Q: How does an antibody grip a helical surface crowded with glutamate, arginine and lysine, where opposite charges sit side by side and hydrophobic patches are scattered? That is the problem posed by this metal-dependent transcriptional regulator from Neglectibacter.

The target is: MDLLQAGGGNLDKEGFYTLKGYTMMEHGLITSSMEDYLEMICRMSEQSKVVRISSLAQALHVKPPSASKMAGNLRAQELIEFPRYGYITLTPMGKKLGEYLVQRHETIGRLLCLINGTQDELEEVEKIEHFLSPRTVLNIRKFLEQQEKK

The starting antibody Fv is: VH: EVQLVQSGAEVKKPGESLKISCKGSGYTSEVLVVGWVRQMPGKGLEWMGDIYITYSLITYSEKFKVQVTISADKSISTAYLQWSSLKASDTAMYYCARIIRPLSSPSILIMAYWGQGTLVTVSS VL: DIVMTQTPLSLSVTPGQPASISCRSSQSLVDSYGDSALHWYLQKPGQSPQLLIYKASNRASGVPDRFSGSGSGTDFTLKISRVEAEDVGVYYCSQTLQPPITFGQGTKVEIK

Predicted structure:
């Protein structure tokens, strides 16, 4: 499937979203909890080639059985691989969606920090990020890029 | 404007402990990521590790993971690098850097802003 | 680990003349979005490193337009169209495609 958008540029080239991942989010196929887990797995994968359930549970402040259950949900959606040794790796789809979720979090965080004159808006970002459409996140990014050029 | 201010130069003896700091300020993104880089006298730059202060996620270079401890205090936007027992070979300049993600590049991390450096001298 | 190799390691330049520094990586630095995870830094004498170029060709804020970066894959070049006295220092390339983050050996640029 080609994600080419008339007049708006190529969203795949901008790195925000694949067509399938975008559709899954718009249709509620990925819960807010799944997004939080996938985002954290993506951040941990930037720093290590493997992600352990225990480390993921610690980073998210949950118990290991809860992290294992959610990893199973992500695997069922083909967003991660979770083989018998307990190591998590991202699938190509999981990596693209996870990178979008990381970018979404940071984009909203930068906007809130800019408008509030602060350095840390983590709590408010976490409250609202799941409710913003990918289109809105992209437009926020473009706005911020224009502000940086000024 | 992003700024990183490091603690002052240290002169130590082998076997002593040391904790140096890197305090950040300014607006970039709410996820605060700080990396540590060593530069031995007359040598190039070596990445030691980094910390996502927001999530307390720490990554070490394999070379440094048993030699140093990276930590942070989120409430004051400060990252730390510490040794439990210094060696003469730890004599070096230590930089912190604020690692950012360009808005247009979802998978690329960049050491965009650097502290002024902390010279650590360990003499036997 | 991705090895970054710079050439030359030392460069003496007459003021006003161009300079060119090469950086080669042991594997492709192109990510899944087509971006190059290759960056250039300048460390002036007695100073900390400063970002010059990110993603192979993008100048950082405040960097003069006499600095340009090019290249893709494994071969990258930093060019200074007209070297000035303030450009003296050590230039490093670096990759952030995957951990560990690695740097080239550095290229020392001096004025003749």
């Amino acid at each position: 499937m080609d994600l080419l958008q008339a007049g708006g540029g190529n969203l795949d080239k901008e790195g925000f979203y694949t067509l399938k991942g975008y559709t899954m989010m718009e249709h509620g196929l990925i819960t807010s909890s799944m997004e939080d887990y996938l985002e954290m797995i993506c951040r941990m994968s930037e720093q290590s080639k493997v992600v352990r359930i225990s480390s993921l549970a610690q980073a998210l402040h949950v118990k290991p059985p809860s992290a294992s259950k959610m990893a199973g949900n992500l695997r069922a959606q083909e967003l991660i691989e979770f083989p018998r040794y307990g190591y998590i790796t991202l699938t190509p789809m999981g990596k693209k969606l996870g990178e979008y979720l990381v970018q979404r979090h940071e984009t909203i965080g930068r906007l809130l920090c800019l408008i509030n004159g602060t350095q840390d808006e983590l709590e408010e970002v976490e409250k609202i990020e799941h409710f913003l459409s990918p289109r809105t996140v992209l437009n926020i990014r473009k706005f911020l890029e224009q502000q940086e050029k000024k | 404007e992003v700024q990183l201010v490091q603690s002052g130069a240290e002169v130590k003896k082998p076997g002593e402990s040391l904790k140096i700091s890197c305090k950040g300020s300014g607006y970039t993104s709410e996820v605060l990521v700080v990396g540590w880089v060593r530069q031995m006298p007359g040598k190039g730059l070596e990445w030691m590790g980094d910390i996502y202060i927001t999530y307390s996620l720490i990554t070490y270079s394999e070379k440094f993971k048993v030699q140093v401890t990276i930590s942070a205090d989120k409430s004051i936007s400060t990252a730390y690098l510490q040794w439990s027992s210094l060696k003469a070979s730890d004599t070096a300049m230590y930089y912190c850097a604020r690692i950012i993600r360009p808005l247009s590049s979802p998978s690329i991390l960049i050491m965009a802003y650097w502290g002024q450096g902390t010279l650590v001298t360990v003499s036997s | 680990d991705i090895v970054m190799t710079q050439t030359p390691l030392s460069l003496s330049v007459t003021p006003g003349q161009p300079a060119s520094i090469s950086c080669r990586s042991s594997q492709s630095l192109v990510d899944s979005y087509g971006d190059s995870a290759l960056h250039w830094y300048l460390q002036k004498p007695g100073q900390s490193p400063q970002l010059l170029i990110y993603k192979a060709s993008n100048r950082a804020s405040g960097v003069p337009d006499r600095f340009s970066g090019s290249g893709s894959g494994t071969d990258f070049t930093l060019k200074i169209s007209r070297v000035e006295a303030e450009d003296v220092g050590v230039y490093y390339c670096s990759q952030t495609l995957q951990p560990p983050i690695t740097f080239g050996q550095g290229t020392k640029v001096e004025i003749k």

A: Each side chain has to suit its neighbours in both shape and charge. Every structure and effect on binding described here comes from computation, not experiment. H: and L: mark the binder's heavy and light chains, and target residues have no prefix. Numbering runs sequentially along each chain, and the template is the best design so far.

Q: The first step pairs H:G26Q with H:D50L. H:Gly26 in CDR-H1 grazes Gln119, and H:Asp50 in CDR-H2 grazes Gln47. What happens to binding?

A: It is predicted to be roughly unchanged, so the template stays. H:Leu50 rests against Gln47, but H:Arg101 and L:Tyr33 lose some packing, which may cancel any gain.

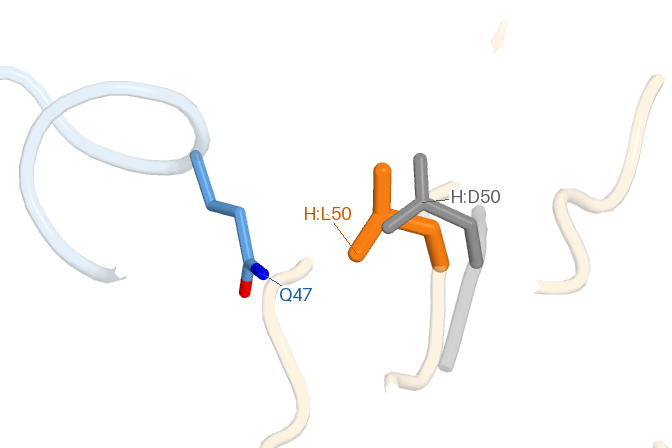
H:D50L beside Gln47, with the old side chain gray, the new one orange and target residues blue. The close-ups each come from a single predicted structure, whose polar contacts are dashed; the text goes by what most predictions agree on, which may be fewer bonds.

Q: H:Val31 lies against Arg43. H:Leu103, in CDR-H3, nestles among Arg110, Arg141, Leu144 and Glu145, its backbone hydrogen-bonded to Gln103. With H:V31K and H:L103V, does the binder become less sticky?

A: Yes, far less in the prediction, and no reliable bound arrangement emerges. Lysine may be repelled by Arg43, and valine may be too short to fill leucine's place.

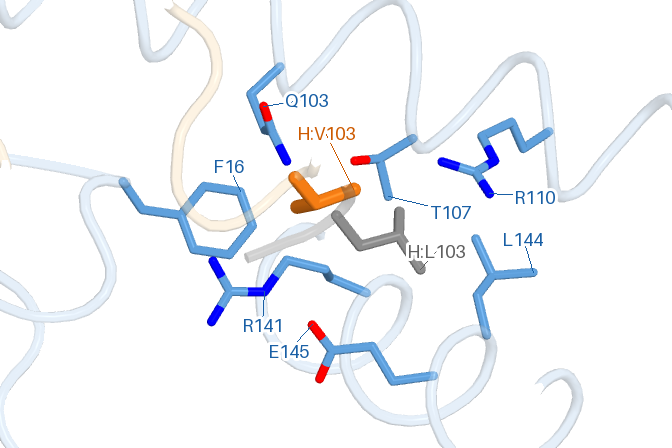
H:L103V overlaid on the template's pose, near Arg110, Arg141 and Leu144.

Q: H:Thr54 touches Leu122, and H:Thr59 touches Gln47. Is the variant with H:T54W and H:T59L stronger or weaker than the template?

A: Much weaker, as modelled, with no trustworthy placement on the target. Both substitutions add bulk and remove a hydroxyl, so CDR-H2 may become crowded.

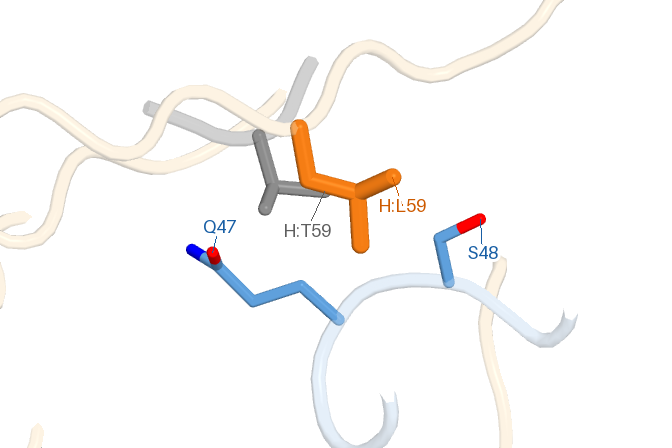
H:T59L beside Gln47 and Ser48.

Q: H:Arg101 forms salt bridges with Glu46 and Glu106 and leans on Val102, despite sitting near Arg43. Does H:R101A, with H:T59S next to Gln47, make a better binder?

A: No, a far worse one is predicted, and its position is uncertain. Losing the charge that links two glutamates is a plausible cause, although the serine could contribute.

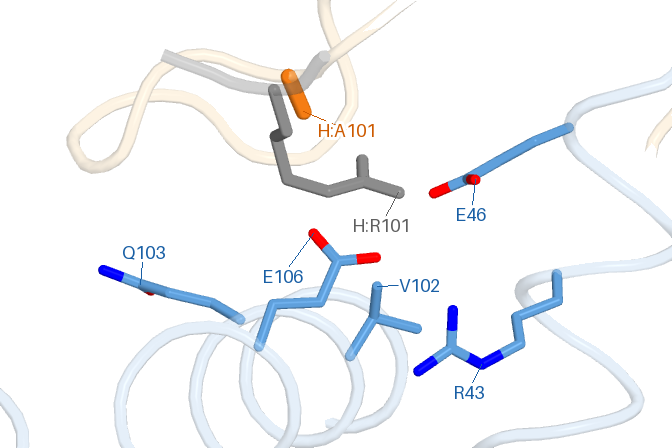
H:R101A among Arg43, Glu46, Val102 and Glu106.

Q: H:Pro106 sits against Glu99 and Gln103. What happens if we combine H:P106Y with H:V31K, again replacing the valine by Arg43?

A: Predicted binding falls sharply, leaving no dependable contacts to inspect. The lysine now features in two large losses, but exchanging a compact, rigid proline for tyrosine could also distort CDR-H3.

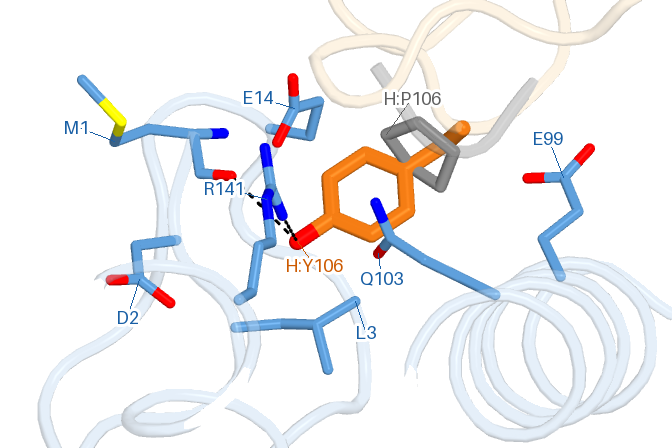
H:P106Y with Glu14, Glu99, Gln103 and Arg141.

Q: H:Leu109 contacts Glu46, while L:Ser32 in CDR-L1 skims Lys95, Lys96 and Glu99. Do H:L109I and L:S32A loosen the binder's hold?

A: Yes, the computed hold is far weaker, with no convincing complex. Isoleucine branches closer to the backbone and alanine lacks the hydroxyl, so either might unsettle a loop, but no contacts are available to confirm that.

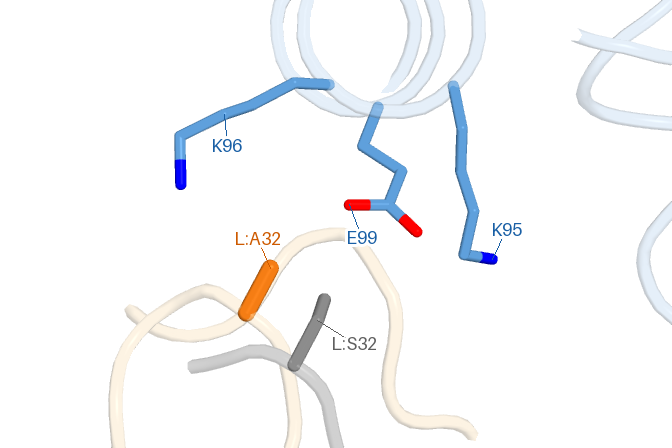
L:S32A near Lys95, Lys96 and Glu99.

Q: H:Ser104 lightly brushes Glu14, Gln103, Arg141 and Glu145. L:Tyr33 touches Gly15 and Glu99, hydrogen-bonding to the latter. Is the design stronger or weaker with H:S104D and L:Y33W?

A: Stronger, by prediction, and both substitutions enter the template. L:Trp33 keeps the packing and hydrogen bond with Glu99. The backbone of H:Asp104 bonds to Lys13, which also gains a salt bridge with L:Asp35. Engaging that lysine may outweigh placing an acid near Glu145, though the credit belongs to the pair.

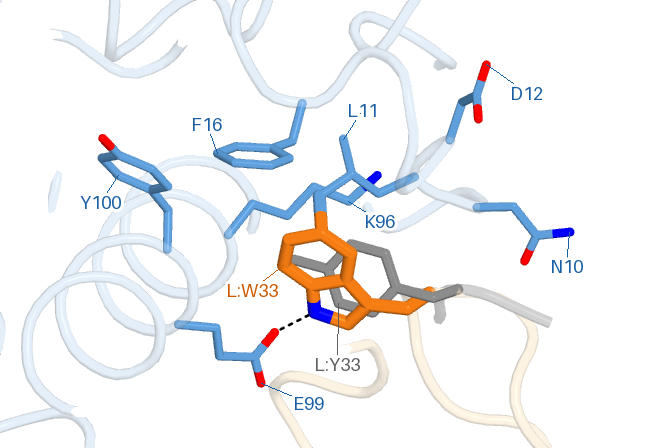
L:Y33W with Phe16, Lys96, Glu99 and Tyr100.

Q: In this template, H:Asp50 hydrogen-bonds to Gln47, and H:Ser107 only just reaches Glu99. Do H:D50T and H:S107A improve the binder?

A: Yes, predicted binding improves, and both are carried forward. H:Thr50 keeps the hydrogen bond and adds packing against Gln47, while H:Ala107 settles onto Glu99. Threonine's hydroxyl and methyl may suit this glutamine better than the earlier leucine, which offers packing alone, but its effect is not isolated.

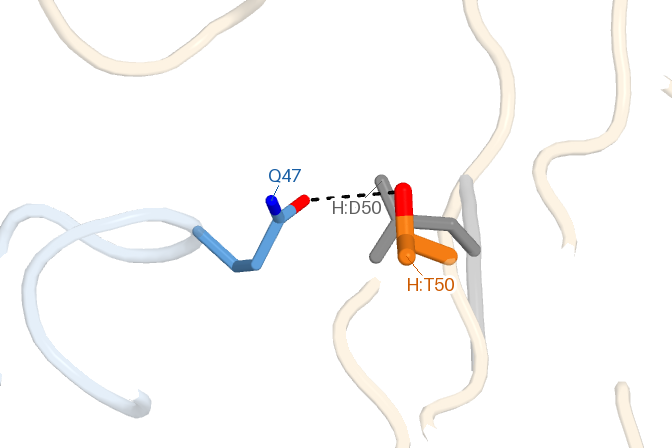
H:D50T beside Gln47.

Q: H:Asp104 has its backbone bond to Lys13, and H:Ser105 makes glancing contact with Lys13 and Gln103. What happens with H:D104Y and H:S105R?

A: Binding is expected to get much weaker, and the binder cannot be placed reliably. Two large side chains and a shift toward positive charge may fit poorly near Lys13 and Arg141.

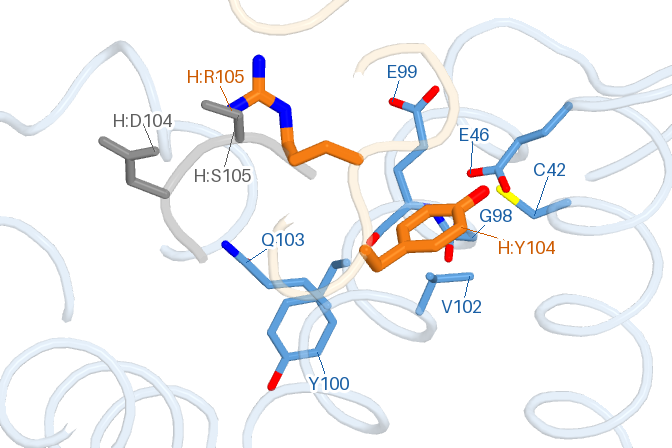
H:D104Y and H:S105R overlaid on the template's pose, with Glu46, Glu99, Val102 and Gln103.

Q: H:Glu30 now hydrogen-bonds to His105 and lies against Gly109, Cys113 and the similarly charged Asp120. H:Val31 now touches Glu106. Is the binder less sticky with H:E30S and H:V31T?

A: No, it is modelled as about equally sticky, and the template stands. H:Thr31 gains a hydrogen bond to Glu106, but H:Arg101 loses its salt bridge there, and H:Ser30 hardly reaches its neighbours. The new bond and relief from Asp120 may balance those losses.

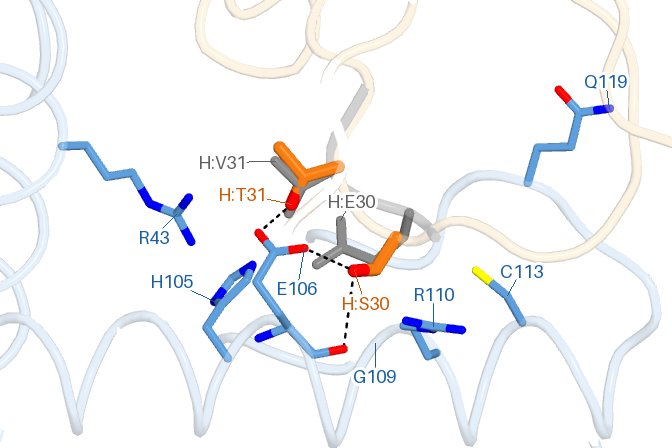
H:E30S and H:V31T near His105, Glu106, Gly109 and Cys113.

Q: H:E30D shortens that same glutamate by His105. L:P99L replaces a CDR-L3 proline lying along Glu46, Gln47, Ser48 and Lys49. Is this variant stronger or weaker?

A: Weaker, according to the prediction. H:Asp30 keeps the His105 bond, but L:Leu99 contacts only Gln47. H:Thr50 loses its hold on that glutamine as H:Thr59 gains hydrogen bonds to it. Proline may match this helix end better, though the shorter acid could also matter.

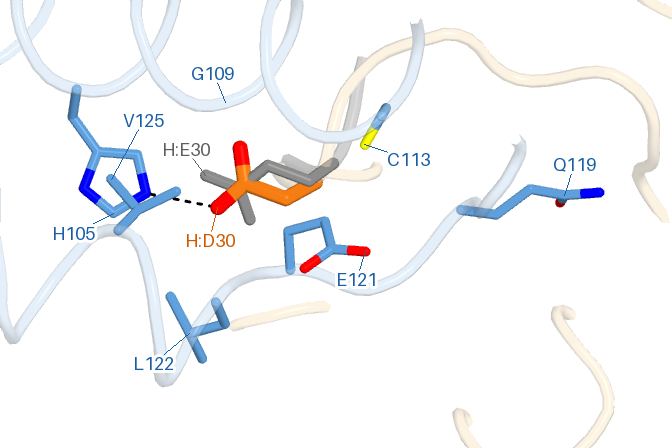
H:E30D with His105, Glu121 and Leu122.

Q: H:Leu103 still sits among Arg110, Arg141, Leu144 and Glu145, and H:Pro106 against Glu99 and Gln103. Do H:L103Y and H:P106H make a better binder?

A: No, the computed result is far worse, with no credible binding geometry. The aromatic rings may be too bulky where CDR-H3 meets the helices.

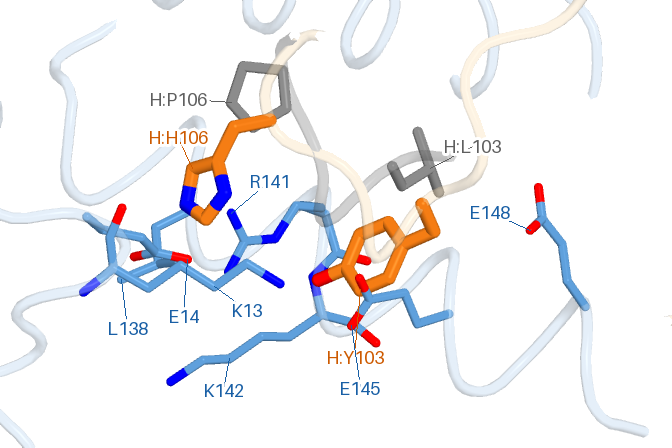
H:L103Y and H:P106H overlaid on the template's pose, with Lys13, Glu14, Arg141 and Glu145.

Q: What happens if that proline shrinks instead, through H:P106A, while H:A107S restores serine where alanine touches Glu99?

A: Very little changes in predicted binding, so the template is kept. Both new residues touch Glu99, although H:Ala106 misses Gln103 and L:Trp33 loses contact with Lys96 and Glu99. A small residue seems tolerable in place of proline, but the contacts do not explain why these losses cost so little.

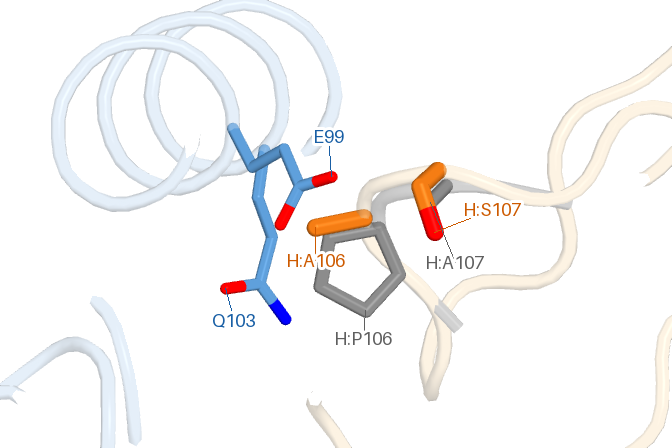
H:P106A and H:A107S beside Glu99 and Gln103.

Q: H:Thr50 holds Gln47, and the backbone of L:Ser32 now bonds to Lys96. Does stickiness drop with H:T50D and L:S32D?

A: Yes, a steep drop is predicted, and the complex is poorly defined. Earlier templates accommodate H:Asp50, so suspicion leans toward L:Asp32, whose charge may clash with Glu99. Losing threonine's packing could add to the cost.

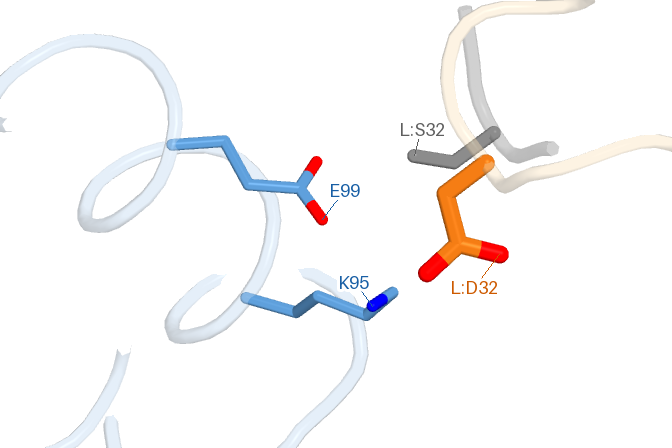
L:S32D overlaid on the template's pose, near Lys95 and Glu99.

Q: H:Thr59 contacts Gln47 and Ser48, and H:Leu103 occupies its niche by Leu144. Is a variant with H:T59I and H:L103A stronger or weaker?

A: Far weaker, as computed. H:Ile59 keeps both neighbours and adds Met44. H:Ala103 retains the backbone bond to Gln103 but loses the packing against Arg110, Arg141, Leu144 and Glu145. That vacated space is the likelier cause, although every variant replacing H:Thr59 also fares badly.

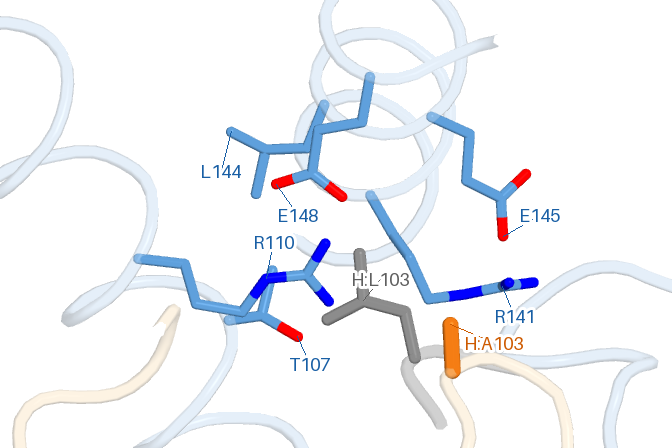
H:L103A facing Arg110, Arg141, Leu144 and Glu145.

Q: Neither H:Ile110 in CDR-H3 nor L:Asn58 in CDR-L2 touches the target consistently. Do H:I110P and L:N58D make a better binder?

A: Yes, in the prediction they do, and both join the template. Neither new residue makes a lasting contact, but H:Asp104 gains packing against Arg141 and L:Trp33 against Tyr100, while H:Ala107 loses its packing with Glu99. Proline may steady the loop, or the added charge may act at a distance; the contacts do not settle it.

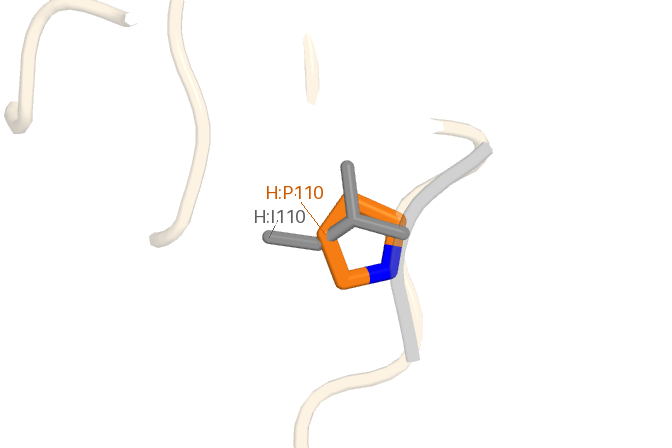
H:I110P, with no target residue close enough to be drawn.

Q: Which design is best overall?

A: The one carrying H:D50T, H:S104D, H:S107A, H:I110P, L:Y33W and L:N58D, which is predicted to bind far better than the start.

Its sequence is: VH: EVQLVQSGAEVKKPGESLKISCKGSGYTSEVLVVGWVRQMPGKGLEWMGTIYITYSLITYSEKFKVQVTISADKSISTAYLQWSSLKASDTAMYYCARIIRPLDSPAILPMAYWGQGTLVTVSS VL: DIVMTQTPLSLSVTPGQPASISCRSSQSLVDSWGDSALHWYLQKPGQSPQLLIYKASDRASGVPDRFSGSGSGTDFTLKISRVEAEDVGVYYCSQTLQPPITFGQGTKVEIK

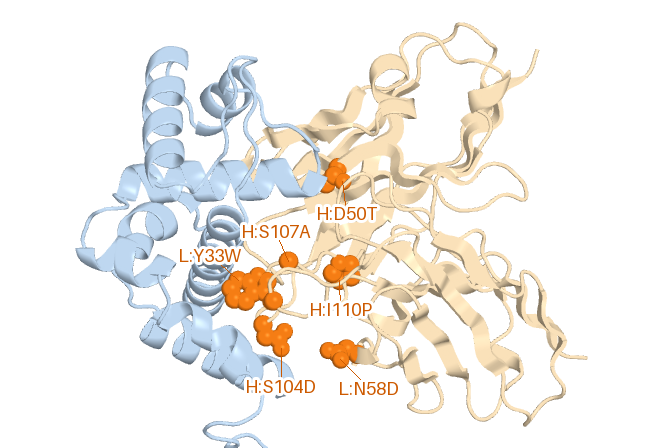
The whole final complex, with the target pale blue, the binder pale orange and side chains that differ from the start as orange spheres.

Q: What does this target want from a binder?

A: The predictions favor a CDR-H3 that combines charge pairing with close packing. H:Arg101 bridges Glu46 and Glu106, and H:Leu103 fits a medium-sized hydrophobic side chain between Arg110, Arg141 and Leu144. Compact residues suit H:106 and H:107, near Glu99.

Around Gln47, they favor the small polar H:Thr50 and H:Thr59 together with the ring of L:Pro99. H:Tyr52 and H:Tyr55 pack and hydrogen-bond around Arg43, though neither is varied. L:Trp33 offers a broad ring to Phe16 and Tyr100 and a hydrogen bond to Glu99, while L:Asp35 and the backbone of H:Asp104 engage Lys13. Behind the interface, H:Pro110 and L:Asp58 are favored as a pair.

The predictions disfavor variants that remove H:Arg101, resize H:Leu103, put lysine at H:31, or add large side chains at H:54 or H:104 through H:106. Replacing H:Thr59, H:Leu109, L:Ser32 or L:Pro99 also calls for caution. Since the substitutions all come in pairs, each single-position preference remains an inference.